# Side-chain replacements in a minibinder against methylglyoxal synthase

A surface that mixes exposed hydrocarbon with amides and charges poses a chemical problem for a binder, which must cover the nonpolar patches while compensating polar groups for the water they lose. The site considered here, on methylglyoxal synthase from Clostridia, is such a surface. An 89-residue minibinder meets it with two helices and the loop between them.

Target sequence: MNVGLVAHDAKKMLMQNLCIAYQDILRKHTLYATATTGKVIEEVTNLSIHKFQVGHFGGMHQIGALIQNNEIDLLIFLQDPDNKQRTQGFYDVLNLCDKHNIPCATNLPTAEALIMALDRGDLDWREMYK

Starting binder: SERLRRIRRRAFRLAIQLDEKFGKYYYYYYYDDFDDEPPKPKPKPDGKAQKALEVNYEARKFLKSLNEGDDEDYDAEIEYLEELVASLQ

Predicted starting complex, target first:
């Protein structure tokens, strides 16, 4: 399964804690992350992560392209609800996930629930329709 | 196991509580894909925010020990972490 991992800066430590707790599940899958999110996960885990580039053609454009091509199976996007400058980019990604019926977690409890669903095989229906 | 899952959830709840009160002080200065602006310096944490960062590192160590399944004293350790977070209120 292809799992996207994105965290706003204020949530990167929560993303680190999540990935530490579930690294045995996550390592069974193909992981994609924005450059800085992927870097901070690799600082505290031994996960292999496909990191996107930073800059004006940066990782949100690249993960958005994977979402539009229906190549992401689960998105974990830990957003900062107090970051008004990043609210529109977050909602744009959510709209892409909804267009392709991609499961998306935006907070820690939802991310835990979906990682457990991933490990149970509850998301395997996506492989049937690719 | 079900016991370990419940203990893990308690540790996540502590991470959420720390984030709600102190998350803005953990903001690391990065170029990410949402930020077309130059990085801004983060505010210096006060004494409570610095302690909250230290408690988060202890919670991280605890989460690693749960993955390994070797620490039989999980109840005592999670209760200690819960007391530390409560003291930051």
């Amino acid at each position: 399964m292809n799992v996207g991992l994105v965290a706003h800066d204020a949530k990167k430590m929560l993303m680190q804690n999540l990935c530490i707790a579930y690294q045995d599940i996550l390592r069974k899958h193909t992981l994609y992350a924005t450059a800085t999110t992927g870097k901070v996960i690799e600082e505290v885990t031994n996960l292999s992560i496909h990191k996107f580039q930073v800059g004006h053609f940066g990782g949100m454009h690249q993960i958005g392209a994977l979402i539009q091509n229906n190549e992401i199976d689960l998105l974990i996007f830990l957003q900062d609800p107090d970051n008004k400058q990043r609210t529109q980019g977050f909602y744009d990604v959510l709209n892409l996930c909804d267009k392709h019926n991609i499961p998306c977690a935006t907070n820690l409890p939802t991310a835990e629930a979906l990682i457990m669903a991933l490990d149970r095989g509850d998301l395997d229906w996506r492989e049937m329709y690719k | 196991s079900e016991r370990l899952r419940r203990i893990r959830r308690r540790a996540f709840r502590l991470a959420i509580q720390l984030d709600e009160k102190f998350g803005k002080y953990y903001y690391y200065y990065y170029y990410d894909d949402f930020d077309d602006e130059p990085p801004k310096p983060k505010p210096k944490p006060d004494g409570k925010a610095q302690k909250a960062l230290e408690v988060n590192y202890e919670a991280r160590k605890f989460l690693k020990s749960l993955n390994e399944g070797d620490d039989e004293d999980y109840d005592a350790e999670i209760e200690y972490l819960e007391e530390l977070v409560a003291s930051l209120q």

All structures and outcomes below are computed, and none rests on a binding measurement. Each round makes one or more replacements in the incumbent, the best design so far, and is judged against it.

## Round 1: F12L

F12, in the binder's first helix, lies against the target's L18, A21, Y22, L108 and E112. Leucine here ranks better, and the variant becomes the incumbent. It keeps A21, Y22 and L108, gives up L18 and E112, and reaches N17, while binder R8 gains a hydrogen bond to the backbone of target A21. The smaller hydrophobic group may let the helix seat more comfortably.

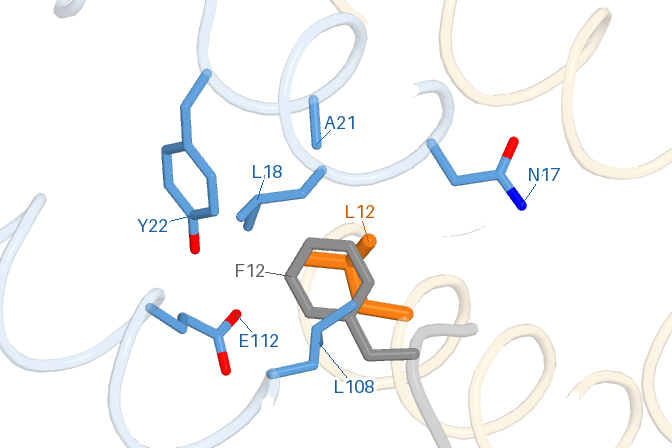
F12L beside target N17, L18, A21, Y22, L108 and E112, with the old side chain gray, the new one orange and target residues blue. These views use one predicted model apiece and draw its polar contacts as dashes; the description keeps to bonds found in a majority of the models.

## Round 2: Y28K/K64H

Binder Y28, in the first helix, touches target V40, and K64, in the second, rests on target I20. Replacing both leaves the ranking essentially unchanged, so the incumbent stays. K28 finds no lasting partner, while H64 keeps I20 and hydrogen-bonds to the backbone of target V44. The effects could be small or could cancel.

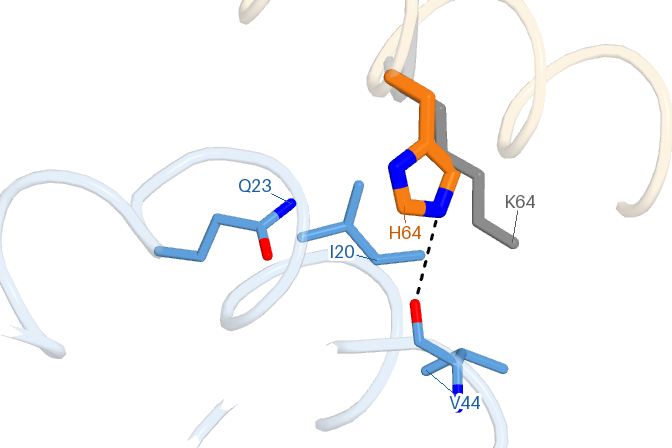
K64H with target I20, Q23 and V44.

## Round 3: K64H

The lysine resting on target I20 is now replaced alone. The change is predicted to be harmless but no improvement, and is not kept. Histidine again bonds to the target's V44 backbone, which may merely repay the cost of displacing water.

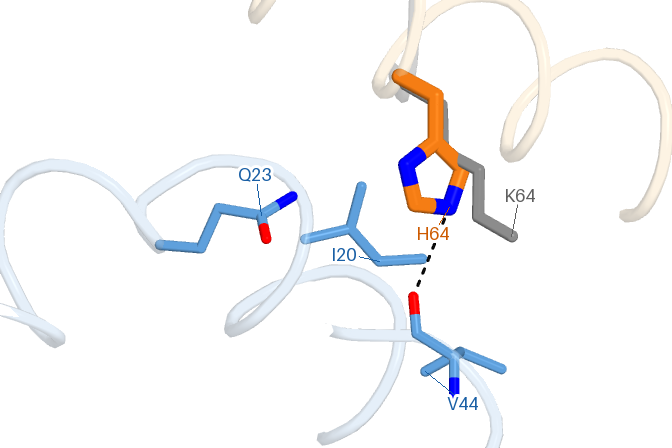
K64H alone, near target I20, Q23 and V44.

## Round 4: D32N

D32, in the binder's loop, has no stable target contact in the incumbent. Its amide counterpart ranks about the same and is set aside. N32 also lacks a partner, and although the pose shifts, the contacts gained and lost elsewhere appear to balance.

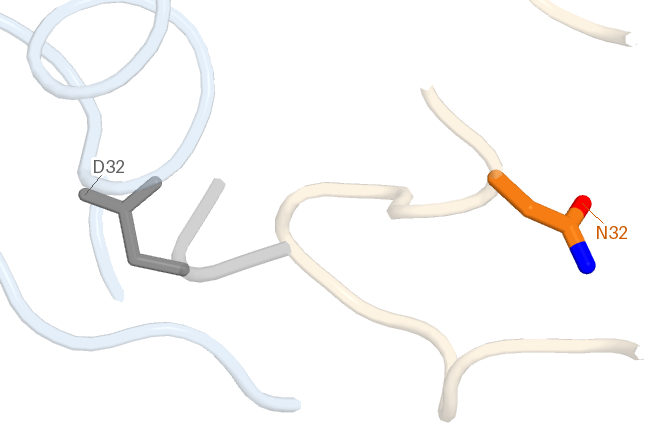
D32N, with the old binder laid onto the new pose and no target residue near enough to draw.

## Round 5: D32S

The same unpartnered aspartate becomes serine. No appreciable difference is predicted, and the incumbent stands. Serine makes no steady contact either, suggesting that this side chain contributes little in this design.

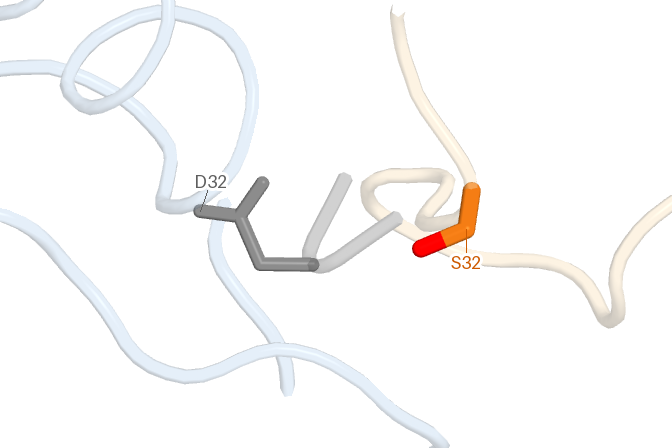
D32S, with the old binder superimposed on the new pose and no target residue in drawing range.

## Round 6: D33N/L63N

Binder D33, in the loop, forms a salt bridge with target K12 and hydrogen bonds with T34 and T37. L63, in the second helix, covers target N17 and A21. The double replacement ranks worse. N33 trades its polar network for a contact with target V54, and N63 only grazes the surface. Either loss could be responsible.

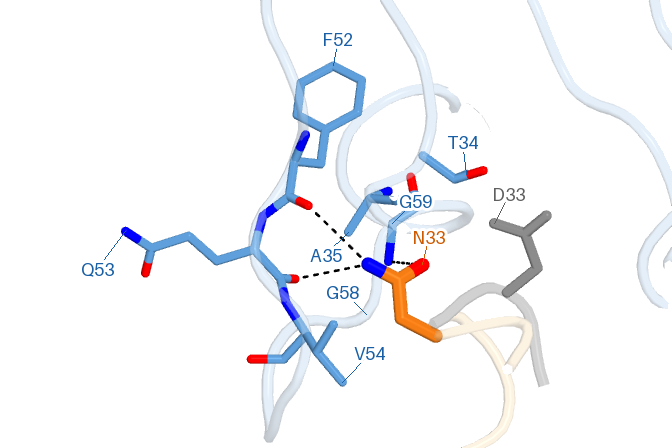
D33N amid target T34, A35, F52, Q53, V54, G58 and G59.

## Round 7: E37K

The binder's loop residue E37 just brushes target Q85. Reversing its charge is predicted to be neutral, and the replacement is dropped. K37 holds no steady contact, so either charge probably faces mostly water.

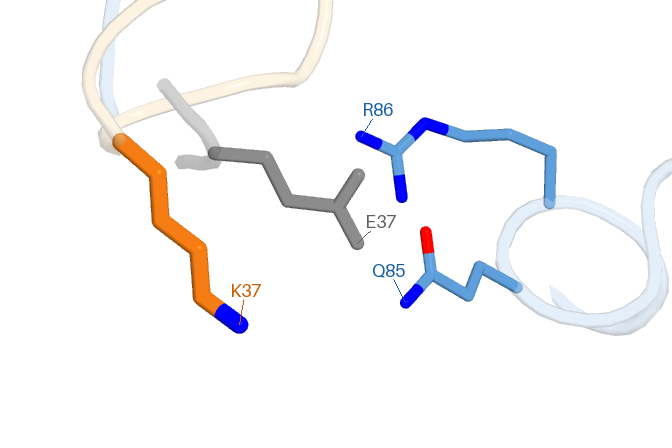
E37K near target Q85 and R86.

## Round 8: R60Y

R60, in the binder's second helix, leans on target I20 and V44. With tyrosine the design ranks far worse. No reliable pose emerges, so contacts cannot explain the result, though a rigid ring may not fit where a flexible chain does.

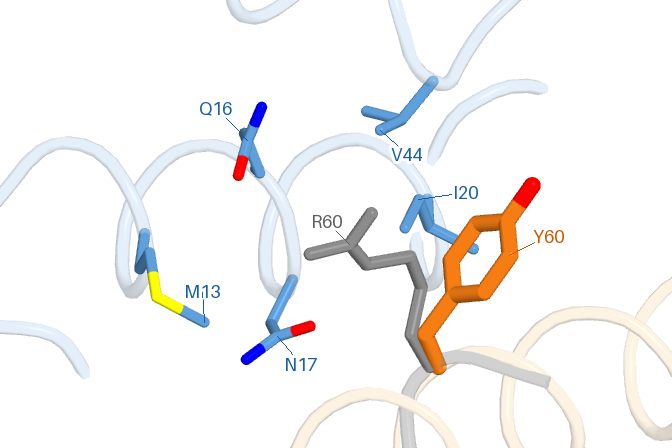
R60Y with target M13, Q16, N17, I20 and V44.

## Round 9: R60Q

Glutamine takes the place of the same arginine over target I20 and V44. This is predicted to be helpful, and the new incumbent carries F12L/R60Q. Q60 retains I20 and hydrogen-bonds to target Q16 and N17, while binder Y26 also bonds to Q16. A slim, flexible amide, able to both donate and accept hydrogen bonds, seems well matched to the target's own amides.

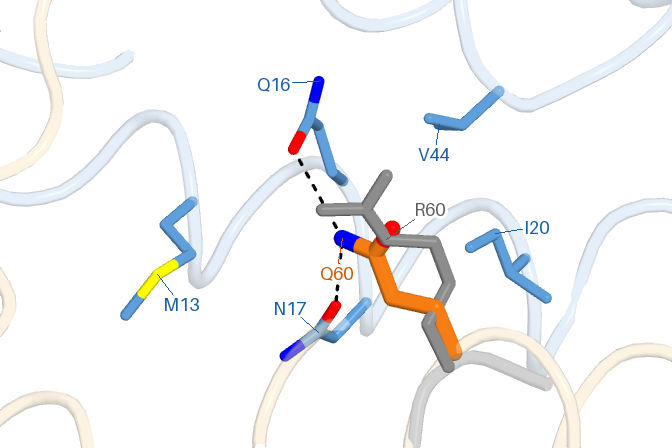
R60Q facing target M13, Q16, N17, I20 and V44.

## Round 10: L12Q

Binder L12 sits against target A21, Y22 and L108. Glutamine ranks worse. It gains a hydrogen bond to target E112 but loses Y22, and a polar amide is probably a poor cover for this largely nonpolar patch.

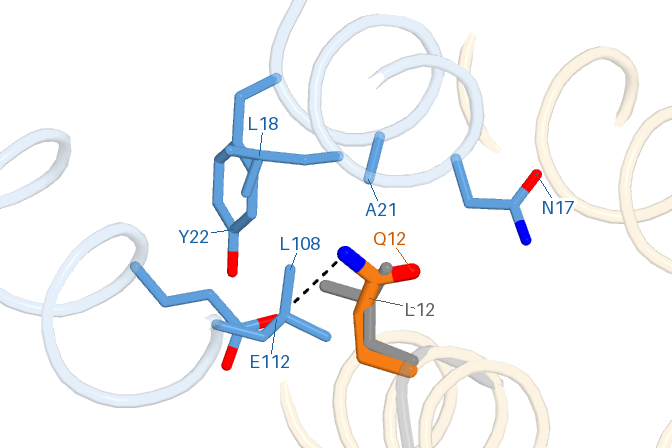
L12Q among target N17, L18, A21, Y22, L108 and E112.

## Round 11: Q60W

Binder Q60 bonds to target Q16 and N17 and touches I20. Tryptophan is predicted to be very harmful. Only the I20 contact survives at this position, Y26 loses its bond to target Q16, and the salt bridge from binder R9 to target E112 disappears. The bulky ring likely disturbs the fit while leaving the amides unsatisfied.

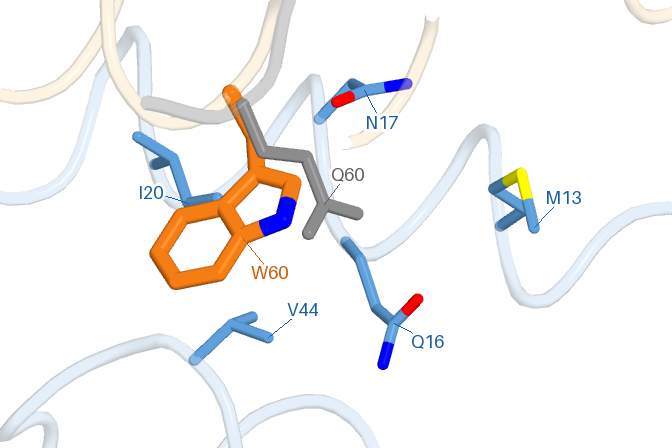
Q60W against target M13, Q16, N17, I20 and V44.

## Round 12: Q60H

Histidine now replaces the glutamine that links target Q16 and N17 beside I20. The incumbent again ranks better. H60 bonds to N17 and touches I20, but merely rests against Q16. Its smaller, polar ring appears to reproduce part of glutamine's role, which may explain a milder penalty than tryptophan's.

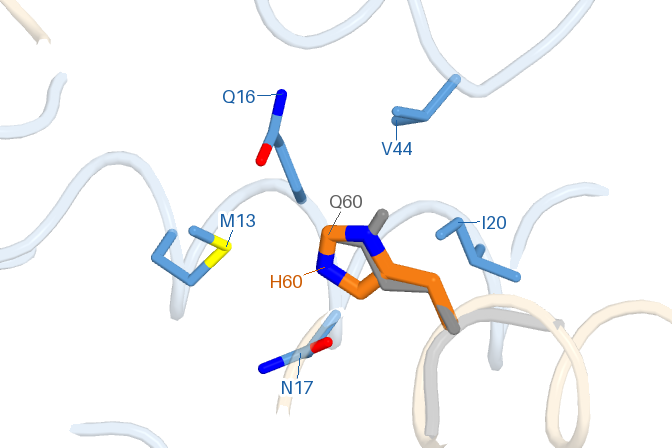
Q60H alongside target M13, Q16, N17, I20 and V44.

## Round 13: A15P

A15, in the binder's first helix, contacts target N17. Proline is predicted to be harmful. It keeps N17 and adds target L14, but it lacks a backbone NH and probably strains the helix.

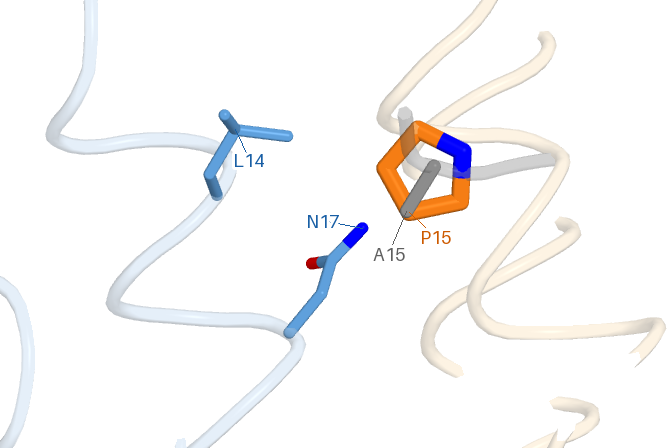
A15P next to target L14 and N17.

## Round 14: A15V/D36S

The alanine against target N17 becomes valine, and binder D36, which skims target G55 and H56 from the loop, becomes serine. Together they rank worse. V15 still touches N17 and S36 remains marginal, while binder D33 loses its hydrogen bonds to target T36. Valine's branching suits helices poorly, but a disturbed loop is also a plausible cause.

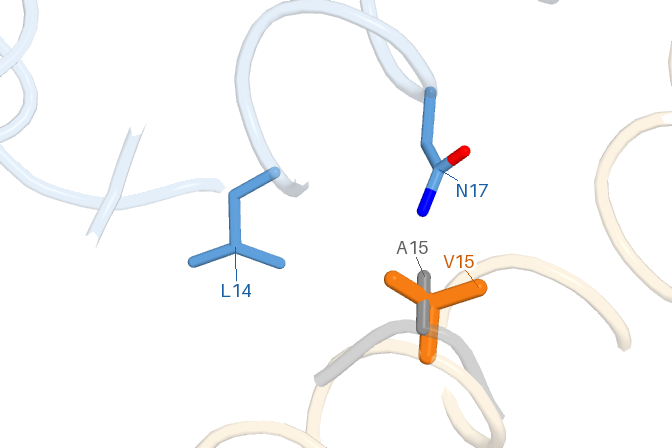
A15V next to target L14 and N17.

## Round 15: L63N

Binder L63 spans target N17, I20 and A21 in this incumbent. Asparagine, introduced alone, is predicted to be harmful. It loses N17 and presumably shields the nonpolar I20 and A21 less well. This replacement could account for the decline in round 6, leaving the effect of D33N unresolved.

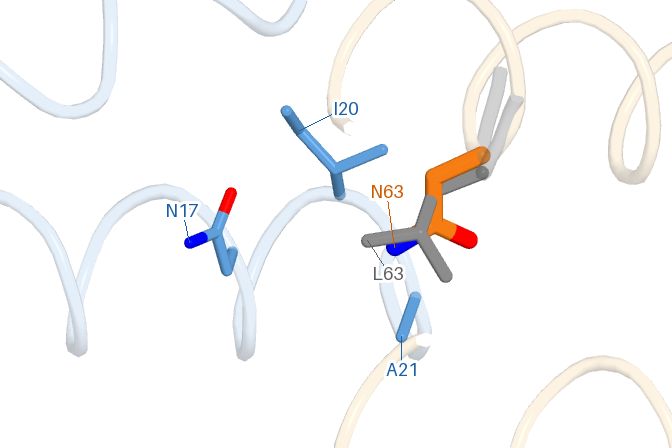
L63N over target N17, I20 and A21.

## Round 16: Y28K

Binder Y28 now has no persistent target contact. With lysine the design ranks level with the incumbent, which is retained. K28 forms a salt bridge with target E43, but exposed ion pairs compete with water and often yield little.

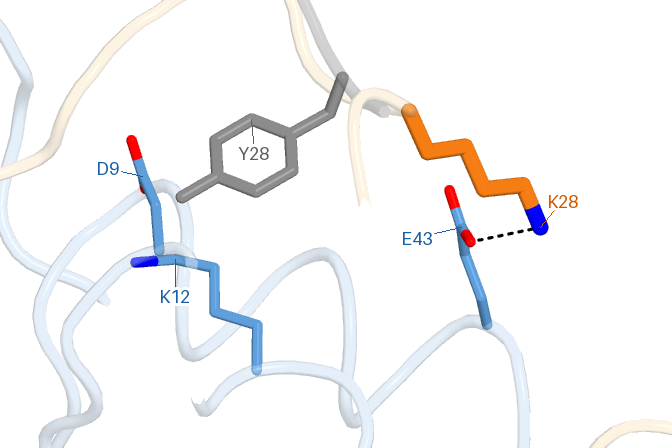
Y28K with target D9, K12 and E43.

## Round 17: D19Q

D19, in the binder's first helix, lies against target K11 and L14 and forms a salt bridge with K11. The neutral glutamine ranks worse. It hydrogen-bonds to K11 but loses both the charge pairing and L14, suggesting that a short acid suits this spot.

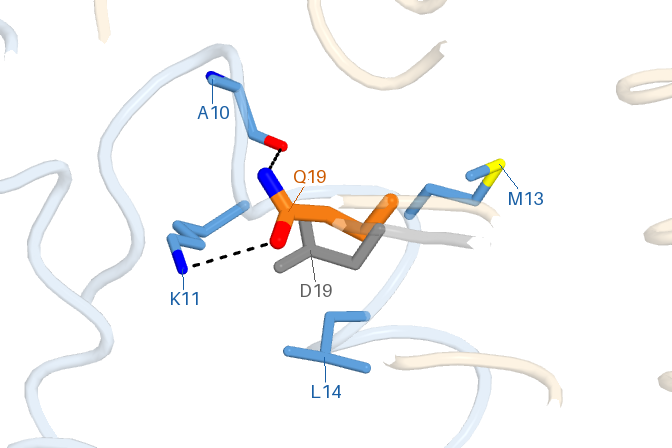
D19Q near target A10, K11, M13 and L14.

## Round 18: D19R/D32N

Binder D19, the partner of target K11, is replaced along with D32, which now lies near target D9 and forms a salt bridge with R86. The pair is predicted to be harmful. R19 reaches the target's D80 and A10 backbone but puts positive charge beside K11, and N32 gives up R86. Repulsion at K11 would agree with round 17, although D32N, harmless in an earlier incumbent, may contribute here.

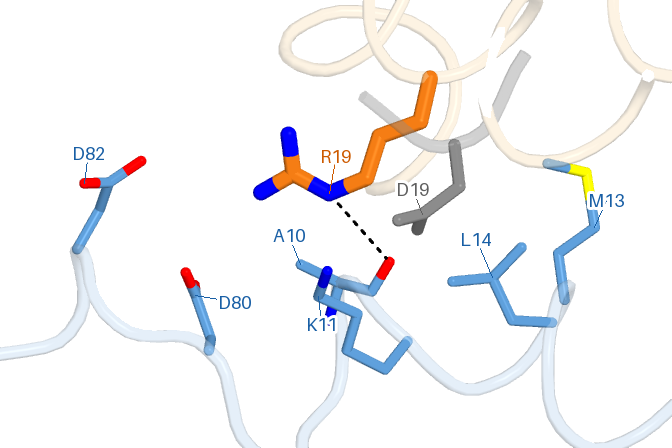
D19R with target A10, K11, M13, L14, D80 and D82.

## Round 19: Y27A/K64H

Y27, in the binder's first helix, has no steady target contact, while K64 rests on target I20. The combination ranks better and becomes the incumbent. A27 settles against target D9 and A10, binder Y30 gains contact with target D9 and K12, and H64 bonds to the target's V44 backbone. Removing the ring may let the helix end and loop approach more closely. The earlier neutrality of K64H points toward Y27A, but that test preceded R60Q, and Y27A is never tried alone.

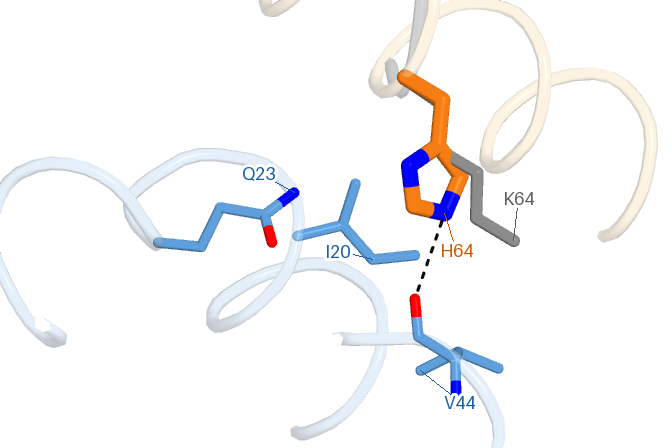
K64H, made together with Y27A, beside target I20, Q23 and V44.

## The resulting design

The best design overall carries F12L/Y27A/R60Q/K64H. It ranks far better than the start, and its interface is predicted with confidence.

Final binder: SERLRRIRRRALRLAIQLDEKFGKYYAYYYYDDFDDEPPKPKPKPDGKAQKALEVNYEAQKFLHSLNEGDDEDYDAEIEYLEELVASLQ

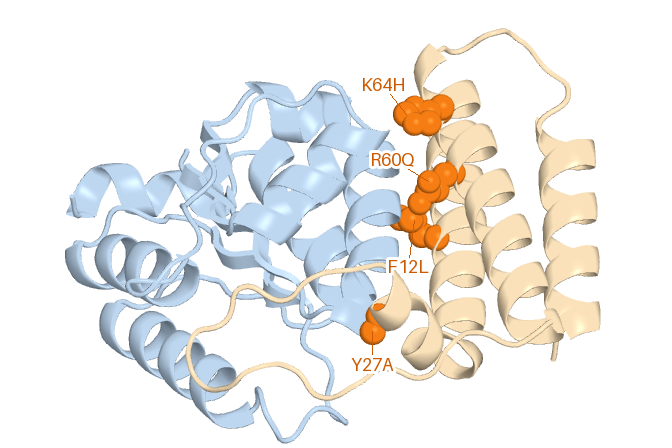
The whole final complex, with the target pale blue, the binder pale orange and side chains that differ from the start as orange spheres.

## What the target asks of a binder

On the binder's first helix, the predictions favor leucine at 12 over target A21, Y22 and L108, alanine at 15 against N17, and aspartate at 19 beside K11. On the second, they favor glutamine at 60 to bond with target Q16 and N17, and leucine at 63 across I20 and A21. Alanine at 27 with histidine at 64 is favored as a pair.

Other modelled contacts are not tested in isolation: binder I16 on target L108 and P109, D33 bonded to T34 and T36, and F34 against H8, M60, F77 and R86.

The predictions disfavor rings at binder position 60, polar amides at 12 and 63, proline at 15, and loss of the negative charge at 19. Positions 28, 32 and 37 tolerate the single replacements tried but offer no gain. Throughout, matching a side chain's size and polarity to its patch appears to matter more than adding an isolated hydrogen bond or salt bridge.